The target is a RidA family protein from Mucilaginibacter.

Target sequence: MIRSGLILLFFLATFSINASAQSVNTVRPYSVYKVSNGIVYTSGQVGISATTGKLVTTGFEAEVNEVMQNISRLLKESGSDFSSVINVVIYLKDINRYAEFNKVYTKYFNTPYPARTCIAVADLPLGASVEIAVTAEQKKHSN

Starting antibody Fv, with each chain numbered sequentially: VH: EVQLEQSGAELMKPGASVKISCKATGYTFTKFKIEWIKQRPGHSLEWIGEIDPEEGWTYYNEKVKGKVTFTADASSNTAYMQLSSLTSEDSAVYYCARNNFGFDYWGQGTTLTVSS VL: DIELTQSPATLSVTPGDSVSLSCRASQSIGNFLHWYQQKSHESPRLLIKYANELLSGIPSRFSGSGSGTDFTLSINSVETEDFGVYFCQQFYSATDTFGGGTKLDIK

In silico complex, binder last:
Amino acid sequence: MIRSGLILLFFLATFSINASAQSVNTVRPYSVYKVSNGIVYTSGQVGISATTGKLVTTGFEAEVNEVMQNISRLLKESGSDFSSVINVVIYLKDINRYAEFNKVYTKYFNTPYPARTCIAVADLPLGASVEIAVTAEQKKHSN
Amino acid sequence: EVQLEQSGAELMKPGASVKISCKATGYTFTKFKIEWIKQRPGHSLEWIGEIDPEEGWTYYNEKVKGKVTFTADASSNTAYMQLSSLTSEDSAVYYCARNNFGFDYWGQGTTLTVSS
Amino acid sequence: DIELTQSPATLSVTPGDSVSLSCRASQSIGNFLHWYQQKSHESPRLLIKYANELLSGIPSRFSGSGSGTDFTLSINSVETEDFGVYFCQQFYSATDTFGGGTKLDIK
Repeated sequence: MIRSGLILLFFLATFSINASAQSVNTVRPYSVYKVSNGIVYTSGQVGISATTGKLVTTGFEAEVNEVMQNISRLLKESGSDFSSVINVVIYLKDINRYAEFNKVYTKYFNTPYPARTCIAVADLPLGASVEIAVTAEQKKHSN
Repeated sequence: EVQLEQSGAELMKPGASVKISCKATGYTFTKFKIEWIKQRPGHSLEWIGEIDPEEGWTYYNEKVKGKVTFTADASSNTAYMQLSSLTSEDSAVYYCARNNFGFDYWGQGTTLTVSS
Repeated sequence: DIELTQSPATLSVTPGDSVSLSCRASQSIGNFLHWYQQKSHESPRLLIKYANELLSGIPSRFSGSGSGTDFTLSINSVETEDFGVYFCQQFYSATDTFGGGTKLDIK
């Protein structure tokens, strides 16, 4: 299963979440996220920097943090945050980096953690080492 | 009300092993990671690693791999750090801390002295 | 490892002075930086989370700013209880690191 369309989306999504509405005439075969019945479904996010528009190459940890930051922006835009995440799907190019991934990943949560799937994959778009999608509840009223 | 109480000072010989305890009270022990930090006299704080008490998952600073082992006992709300093959470089104050998006509560420290 | 350079190493002040303590990261760490205070013979105490979030119970004279590589802890009108060593910590990478500390001394 190859997600070629994700590559185009990530390049265009790096302009800015608040400015993404200015990217008219961009065609992509998926939404960056969708909301239905108060539930946010993000597309798979890779470590494309919002500032440079390029995949972060300064190391695996930097790439994971960039993915999580990209997800954070989408959650905020959709009225959610990490505390409302209920499910996470993780694709890793190299399963031997699982412990390192967990150290960076768990900085974004307290327990109990969201439900999670993590699998090794043959390849990811743009030469990415990690891709993550989340499902979260919207926080229509904050406390 | 949240407290982390560490075991007392230790005087050890080179080559020995020591186990330092960190007992948590005032919160649900398994909800937060326990961090371990070393501070030698005249040096800054050095992060050793962490344990997730619920799952037993651990992560160590590469610099201490093979020297340090973390464990946790949820029934006694206690985390442990074992140091092996002690040398004079292991002489320091060792802290445990709770991680709640920052090390928000710290133990009082355990002084370890390694001398012949 | 991500290196954090704190400056100055020592800052001597009179109570009532306002001060700024610097922490510089060897690479961008976003806002993944905490500030701690350690008084003589005490454990460190968390002051500020995520560069600028003041912890509940910490006096409002403390504030933090910065992102990326350059961070500042500010104390408006230093009090006698504020003397001690201040550490920054990054948690952006899998290996957490601390700065070397800035000692705030009475003049």

All structures and binding effects described here are computed predictions, and none is an experimental measurement.

## Variant 1

Heavy-chain F101T + light-chain F32N comes out far behind the starting design in the prediction. In the starting design, heavy-chain F101 in CDR-H3 lies against target Y108, F109 and N110, while light-chain F32 in CDR-L1 rests on target Q69 and Y108. With small polar side chains in their place, the antibody cannot be positioned reliably on the target. Loss of aromatic packing around target Y108 is a plausible cause, although the two changes cannot be judged separately.

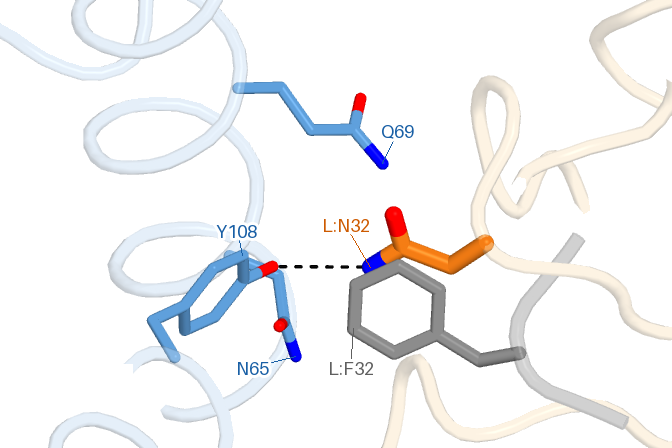
Light-chain F32N, with the old side chain in gray, the new one in orange, and target N65, Q69 and Y108 in blue. Here and below, any dashes link polar atoms that lie close in one sampled model; a bond that most other predictions lack is treated as absent in the text.

## Variant 2

With heavy-chain N100A + light-chain F91Y, the prediction is about level with the starting design. Heavy-chain N100 in CDR-H3 hydrogen-bonds to target N110, which the alanine only grazes. In CDR-L3, light-chain Y91 keeps the contact that phenylalanine makes with target K107 but loses the backbone hydrogen bond to it. Either these bonds contribute little or something offsets their loss. Neither change is kept.

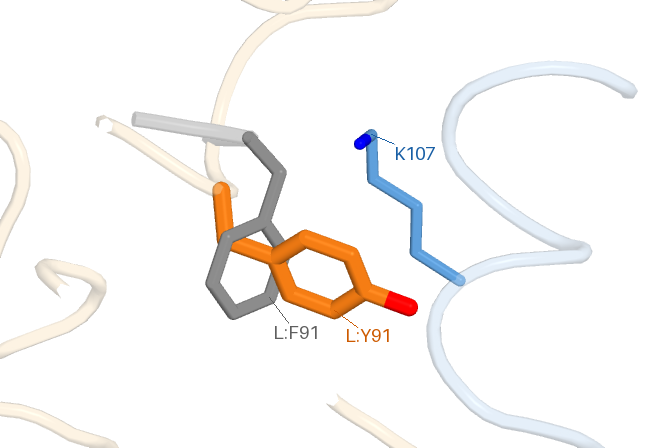
Light-chain F91Y beside target K107.

## Variant 3

Heavy-chain D52Y+N99H falls far behind the starting design in the prediction. Heavy-chain D52 in CDR-H2 hydrogen-bonds to target Y113, and heavy-chain N99 in CDR-H3 has only marginal contact with target N110. The variant yields no dependable model of the complex, so its contacts are unknown. Both replacements are bulkier, and either could crowd the interface or distort its own loop.

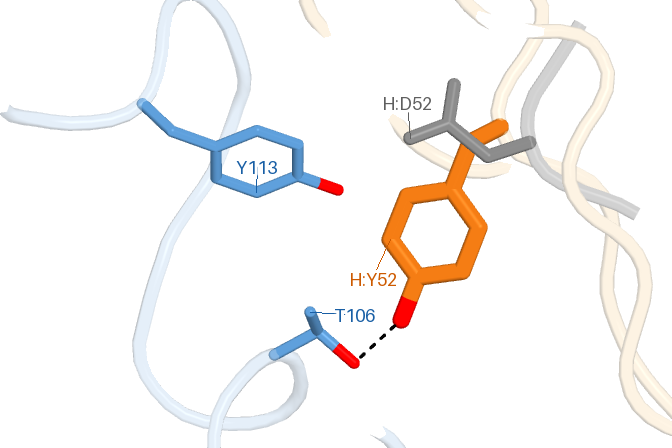
Heavy-chain D52Y with target T106 and Y113.

## Variant 4

Heavy-chain E55Q + light-chain F32H comes out ahead of the starting design in the prediction. Heavy-chain position 55 in CDR-H2 has no consistent target contact before or after the change. At light-chain position 32, packing against target Q69 and Y108 gives way to a hydrogen bond with Y108.

Histidine keeps a flat ring while adding polar nitrogens, which may suit a tyrosine partner. The contacts point toward this change, but removal of the heavy-chain charge could also matter. Both changes are carried forward in the best design so far.

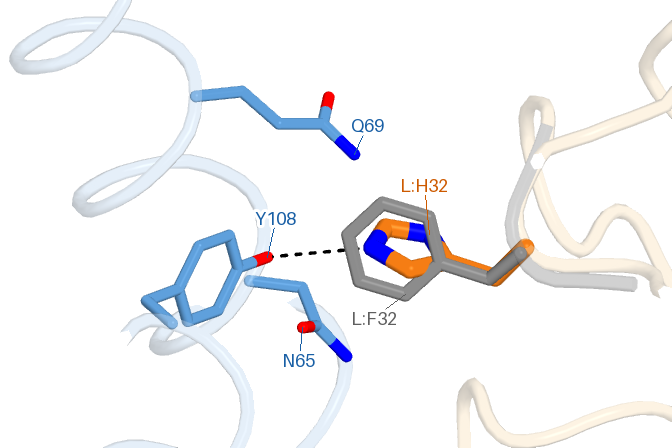
Light-chain F32H with target N65, Q69 and Y108.

## Variant 5

The pair heavy-chain Y59Q + light-chain Y50W finishes roughly even with the best design so far in the prediction. Heavy-chain Q59 in CDR-H2 lies against target K103, as the tyrosine does. In CDR-L2, light-chain Y50 only brushes target K107, whereas the larger tryptophan reaches target Y108.

Elsewhere, hydrogen bonds appear from the heavy-chain F32 backbone to target T111 and from light-chain H32 to target N65, while heavy-chain W47 and E50 lose their packing with target K103. The gains and losses may cancel, and the variant is set aside.

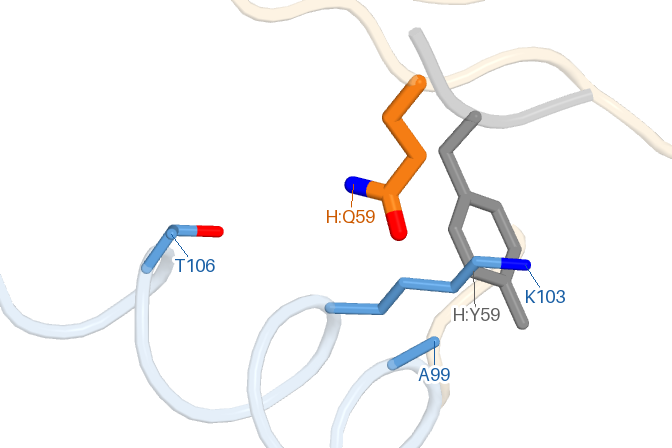
Heavy-chain Y59Q with target A99, K103 and T106.

## Variant 6

Light-chain Y92R+D96F leaves the prediction far behind that of the best design so far. Both positions are in CDR-L3. Light-chain Y92 sits against target A62 and N65 and hydrogen-bonds to N65 through its backbone, and light-chain D96 forms salt bridges with target K103 and K107. No trustworthy placement emerges for the variant. Removing an acid and adding a base probably makes this loop a poor match for the target lysines, and loss of the tyrosine ring may add to the cost.

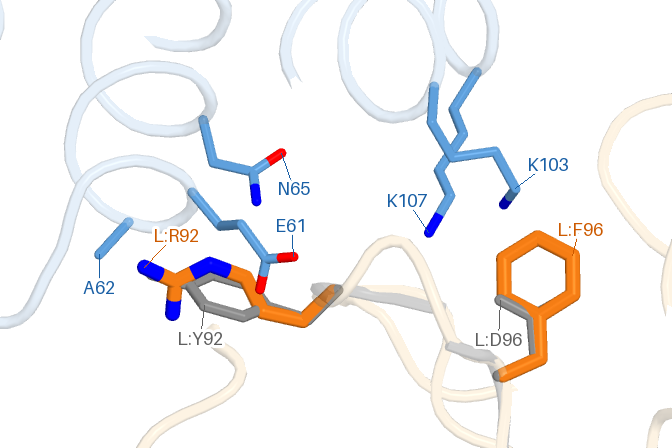
Light-chain Y92R+D96F laid onto the earlier design's pose, with target E61, A62, N65, K103 and K107.

## Variant 7

In the prediction, heavy-chain D52E+F101V trails the best design so far by a wide margin. Glutamate lengthens the side chain that hydrogen-bonds to target Y113, and valine removes the ring spanning target Y108, F109 and N110. The resulting complex is too uncertain for new contacts to be read. Valine is hydrophobic but may be too short to cover this stretch, although the longer acid could also be responsible.

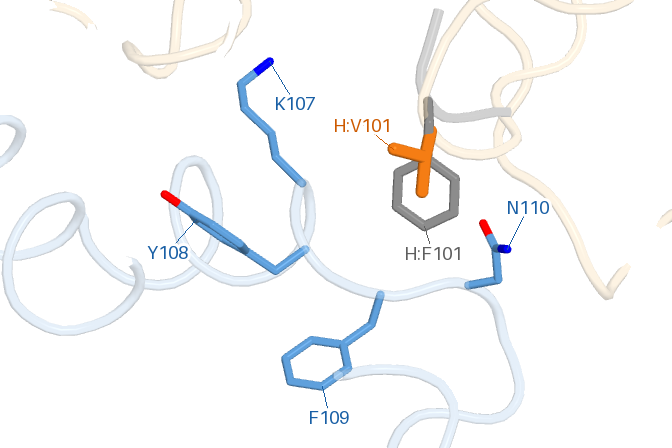
Heavy-chain F101V with target K107, Y108, F109 and N110.

## Variant 8

Heavy-chain W57Y+Y59N moves ahead of the best design so far in the prediction. Both changes lie in CDR-H2. Heavy-chain W57 has no persistent target contact in that design, and the tyrosine replacing it lightly touches target N102 and T106. At heavy-chain position 59, packing against target K103 is exchanged for a hydrogen bond to target T106.

CDR-H1 also engages differently. Heavy-chain K33 now bonds to the backbone of target T106 and F109 in place of its earlier T106 bond, and the heavy-chain F32 backbone bonds to target T111. Heavy-chain W47 and E50 lose their packing with target K103. The smaller side chains may let the heavy chain settle against the end of the target helix and the following loop. Both changes are kept.

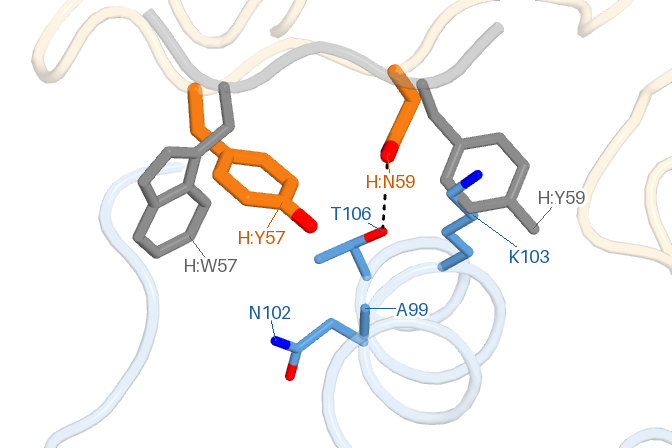
Heavy-chain W57Y+Y59N with target A99, N102, K103 and T106.

## Variant 9

Heavy-chain F101K + light-chain D96S comes out far behind the best design so far in the prediction. The changes remove both the ring lying on target Y108, F109 and N110 and the acid paired with target K107, and no binding geometry is modelled with confidence. Both also make the antibody more positive opposite a lysine-bearing helix, so lost packing and less favorable electrostatics are each plausible explanations.

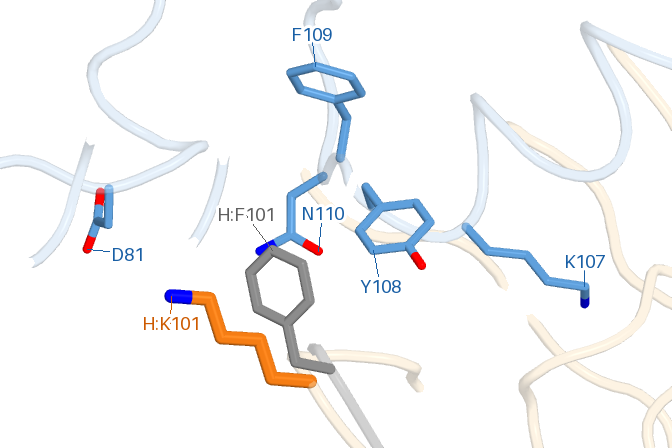
Heavy-chain F101K with target D81, K107, Y108, F109 and N110.

## Variant 10

Combining heavy-chain D52S + light-chain G30S puts the variant ahead of the best design so far in the prediction. Heavy-chain D52 by now rests against target T111. The serine instead meets target Y113, and heavy-chain K33 gains contact with the same tyrosine. In CDR-L1, light-chain S30 just reaches target Q69, where glycine has no lasting contact.

A small neutral residue at heavy-chain position 52 may leave more room for the target tyrosine, though a contribution from the light-chain change cannot be excluded. Both serines are carried forward.

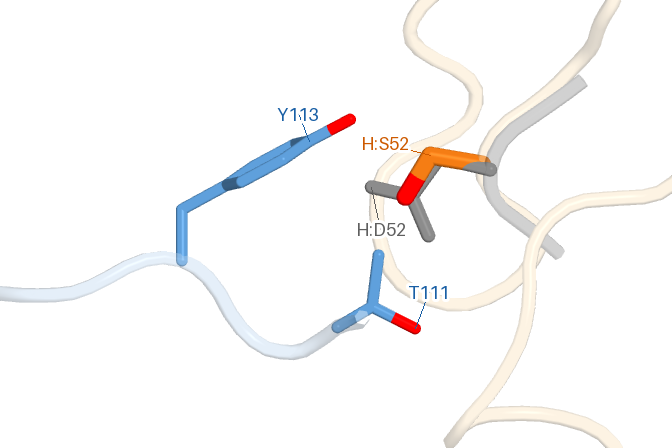
Heavy-chain D52S with target T111 and Y113.

## Variant 11

The prediction places heavy-chain F32Y+S52R behind the best design so far. Heavy-chain Y32 in CDR-H1 still lies against target N110 but loses the backbone hydrogen bond to target T111. Heavy-chain R52 keeps the contact with target Y113 and adds hydrogen bonds to it and to the target T106 backbone.

Heavy-chain K33, however, loses its bonds to the backbone of target T106 and F109, along with its packing against Y113. The long, positive arginine appears to displace the lysine, so its new contacts may come at the expense of more useful ones.

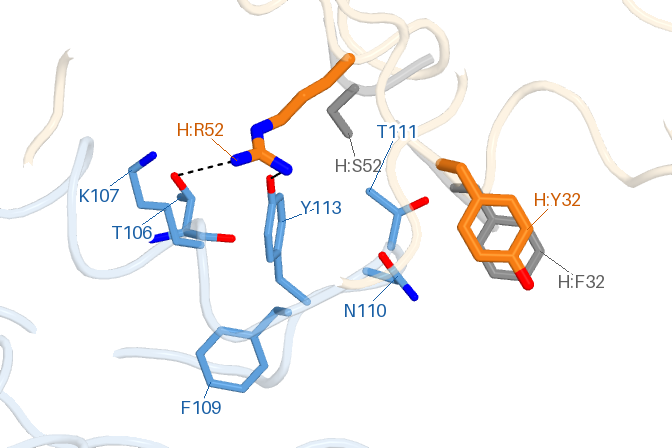
Heavy-chain F32Y+S52R with target T106, K107, F109, N110, T111 and Y113.

## Variant 12

Heavy-chain E50R + light-chain H32S ends up far behind the best design so far in the prediction. Heavy-chain E50 in CDR-H2 only skims target T106, whereas the arginine presses against target K107 and brings like charges together. Light-chain S32 hydrogen-bonds to target Q69 but gives up the histidine's packing with target Y108.

The heavy-chain F32 backbone bond to target T111 and the light-chain Y92 contact with target A62 also disappear. New contacts from heavy-chain K33 to target T106 and from the light-chain F91 backbone to target K107 do not compensate. Charge repulsion and the missing ring may both contribute.

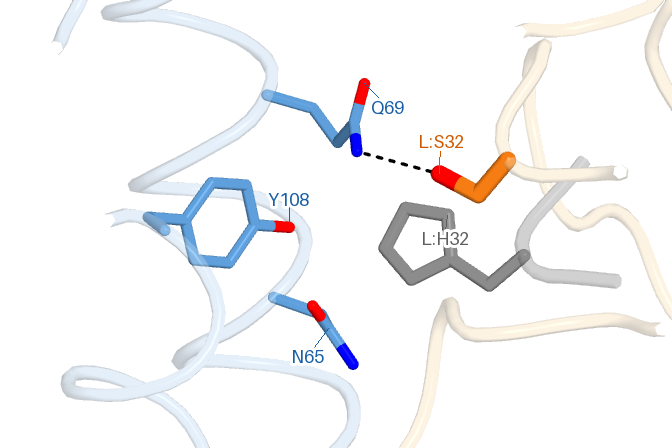
Light-chain H32S with target N65, Q69 and Y108.

## Variant 13

With light-chain H32Q+Y92R, the variant drops far behind the best design so far in the prediction. Light-chain Q32 replaces ring packing against target Y108 with hydrogen bonds to target Q69 and Y108. Light-chain R92 retains the contacts with target N65 and forms a salt bridge with target E66, but no longer covers target A62.

Heavy-chain F101 also loses contact with target Y108, and the heavy-chain K31 backbone loses its bond to target T111. Flexible polar side chains seem to be poor substitutes for these rings, even when they find partners.

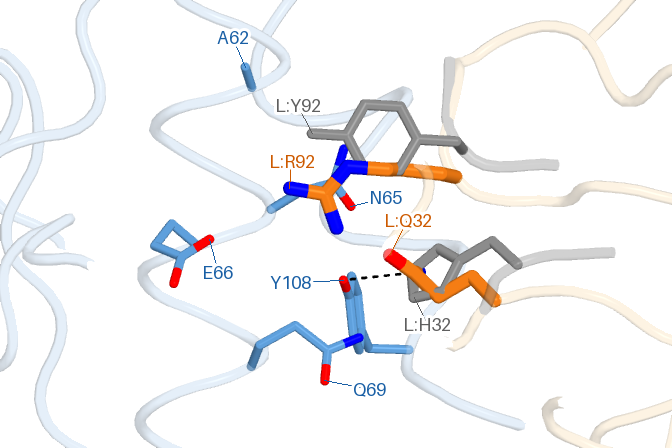
Light-chain H32Q+Y92R with target A62, N65, E66, Q69 and Y108.

## Variant 14

Heavy-chain F101L + light-chain Y92L comes out behind the best design so far in the prediction. Heavy-chain L101 reaches target N110 but no longer Y108 or F109. Light-chain L92 keeps the contacts with target N65 and loses A62, and the neighboring light-chain S93 loses its backbone bond to target K107. Leucine is hydrophobic, but it apparently covers less of these surfaces than a broad ring does.

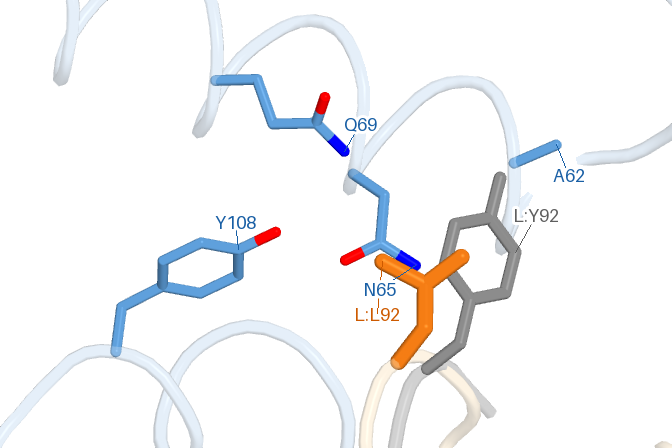
Light-chain Y92L with target A62, N65, Q69 and Y108.

## Final design

Variant 10 is the best design overall and comes out far ahead of the starting design in the prediction. It carries heavy-chain D52S+E55Q+W57Y+Y59N and light-chain G30S+F32H, and its interface is modelled with confidence.

Final sequence: VH: EVQLEQSGAELMKPGASVKISCKATGYTFTKFKIEWIKQRPGHSLEWIGEISPEQGYTNYNEKVKGKVTFTADASSNTAYMQLSSLTSEDSAVYYCARNNFGFDYWGQGTTLTVSS VL: DIELTQSPATLSVTPGDSVSLSCRASQSISNHLHWYQQKSHESPRLLIKYANELLSGIPSRFSGSGSGTDFTLSINSVETEDFGVYFCQQFYSATDTFGGGTKLDIK

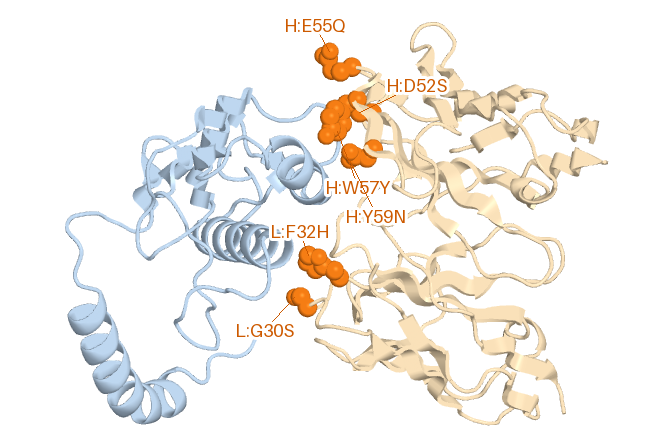
The whole final complex, with the target in pale blue, the antibody in pale orange, and side chains that differ from the start as orange spheres.

## What the predictions favor

Because every variant pairs two changes, preferences at single positions are inferences. The predictions favor rings facing target Y108 and the nearby helix: phenylalanine at heavy-chain 101 across target Y108, F109 and N110, histidine at light-chain 32 against Y108, and tyrosine at light-chain 92 over A62 and N65. They also favor an acid at light-chain 96 to pair with target K107, supported by backbone hydrogen bonds from light-chain S93 and A94 to target K107 and E61, respectively.

Along the target loop, the backbone of heavy-chain T30, K31 and F32 holds target T111, while heavy-chain K33 bonds to the backbone of target T106 and F109. This arrangement goes with smaller, neutral CDR-H2 side chains: serine at heavy-chain 52 beside target Y113, tyrosine at 57, and asparagine at 59, which rests against target K103 in the final model.

The predictions disfavor replacing the key rings with polar or aliphatic side chains, placing long or bulky residues at heavy-chain 52, and adding positive charge or removing the acid near target K103 and K107. A new hydrogen bond or salt bridge is not expected to improve binding if it disrupts the contacts around it.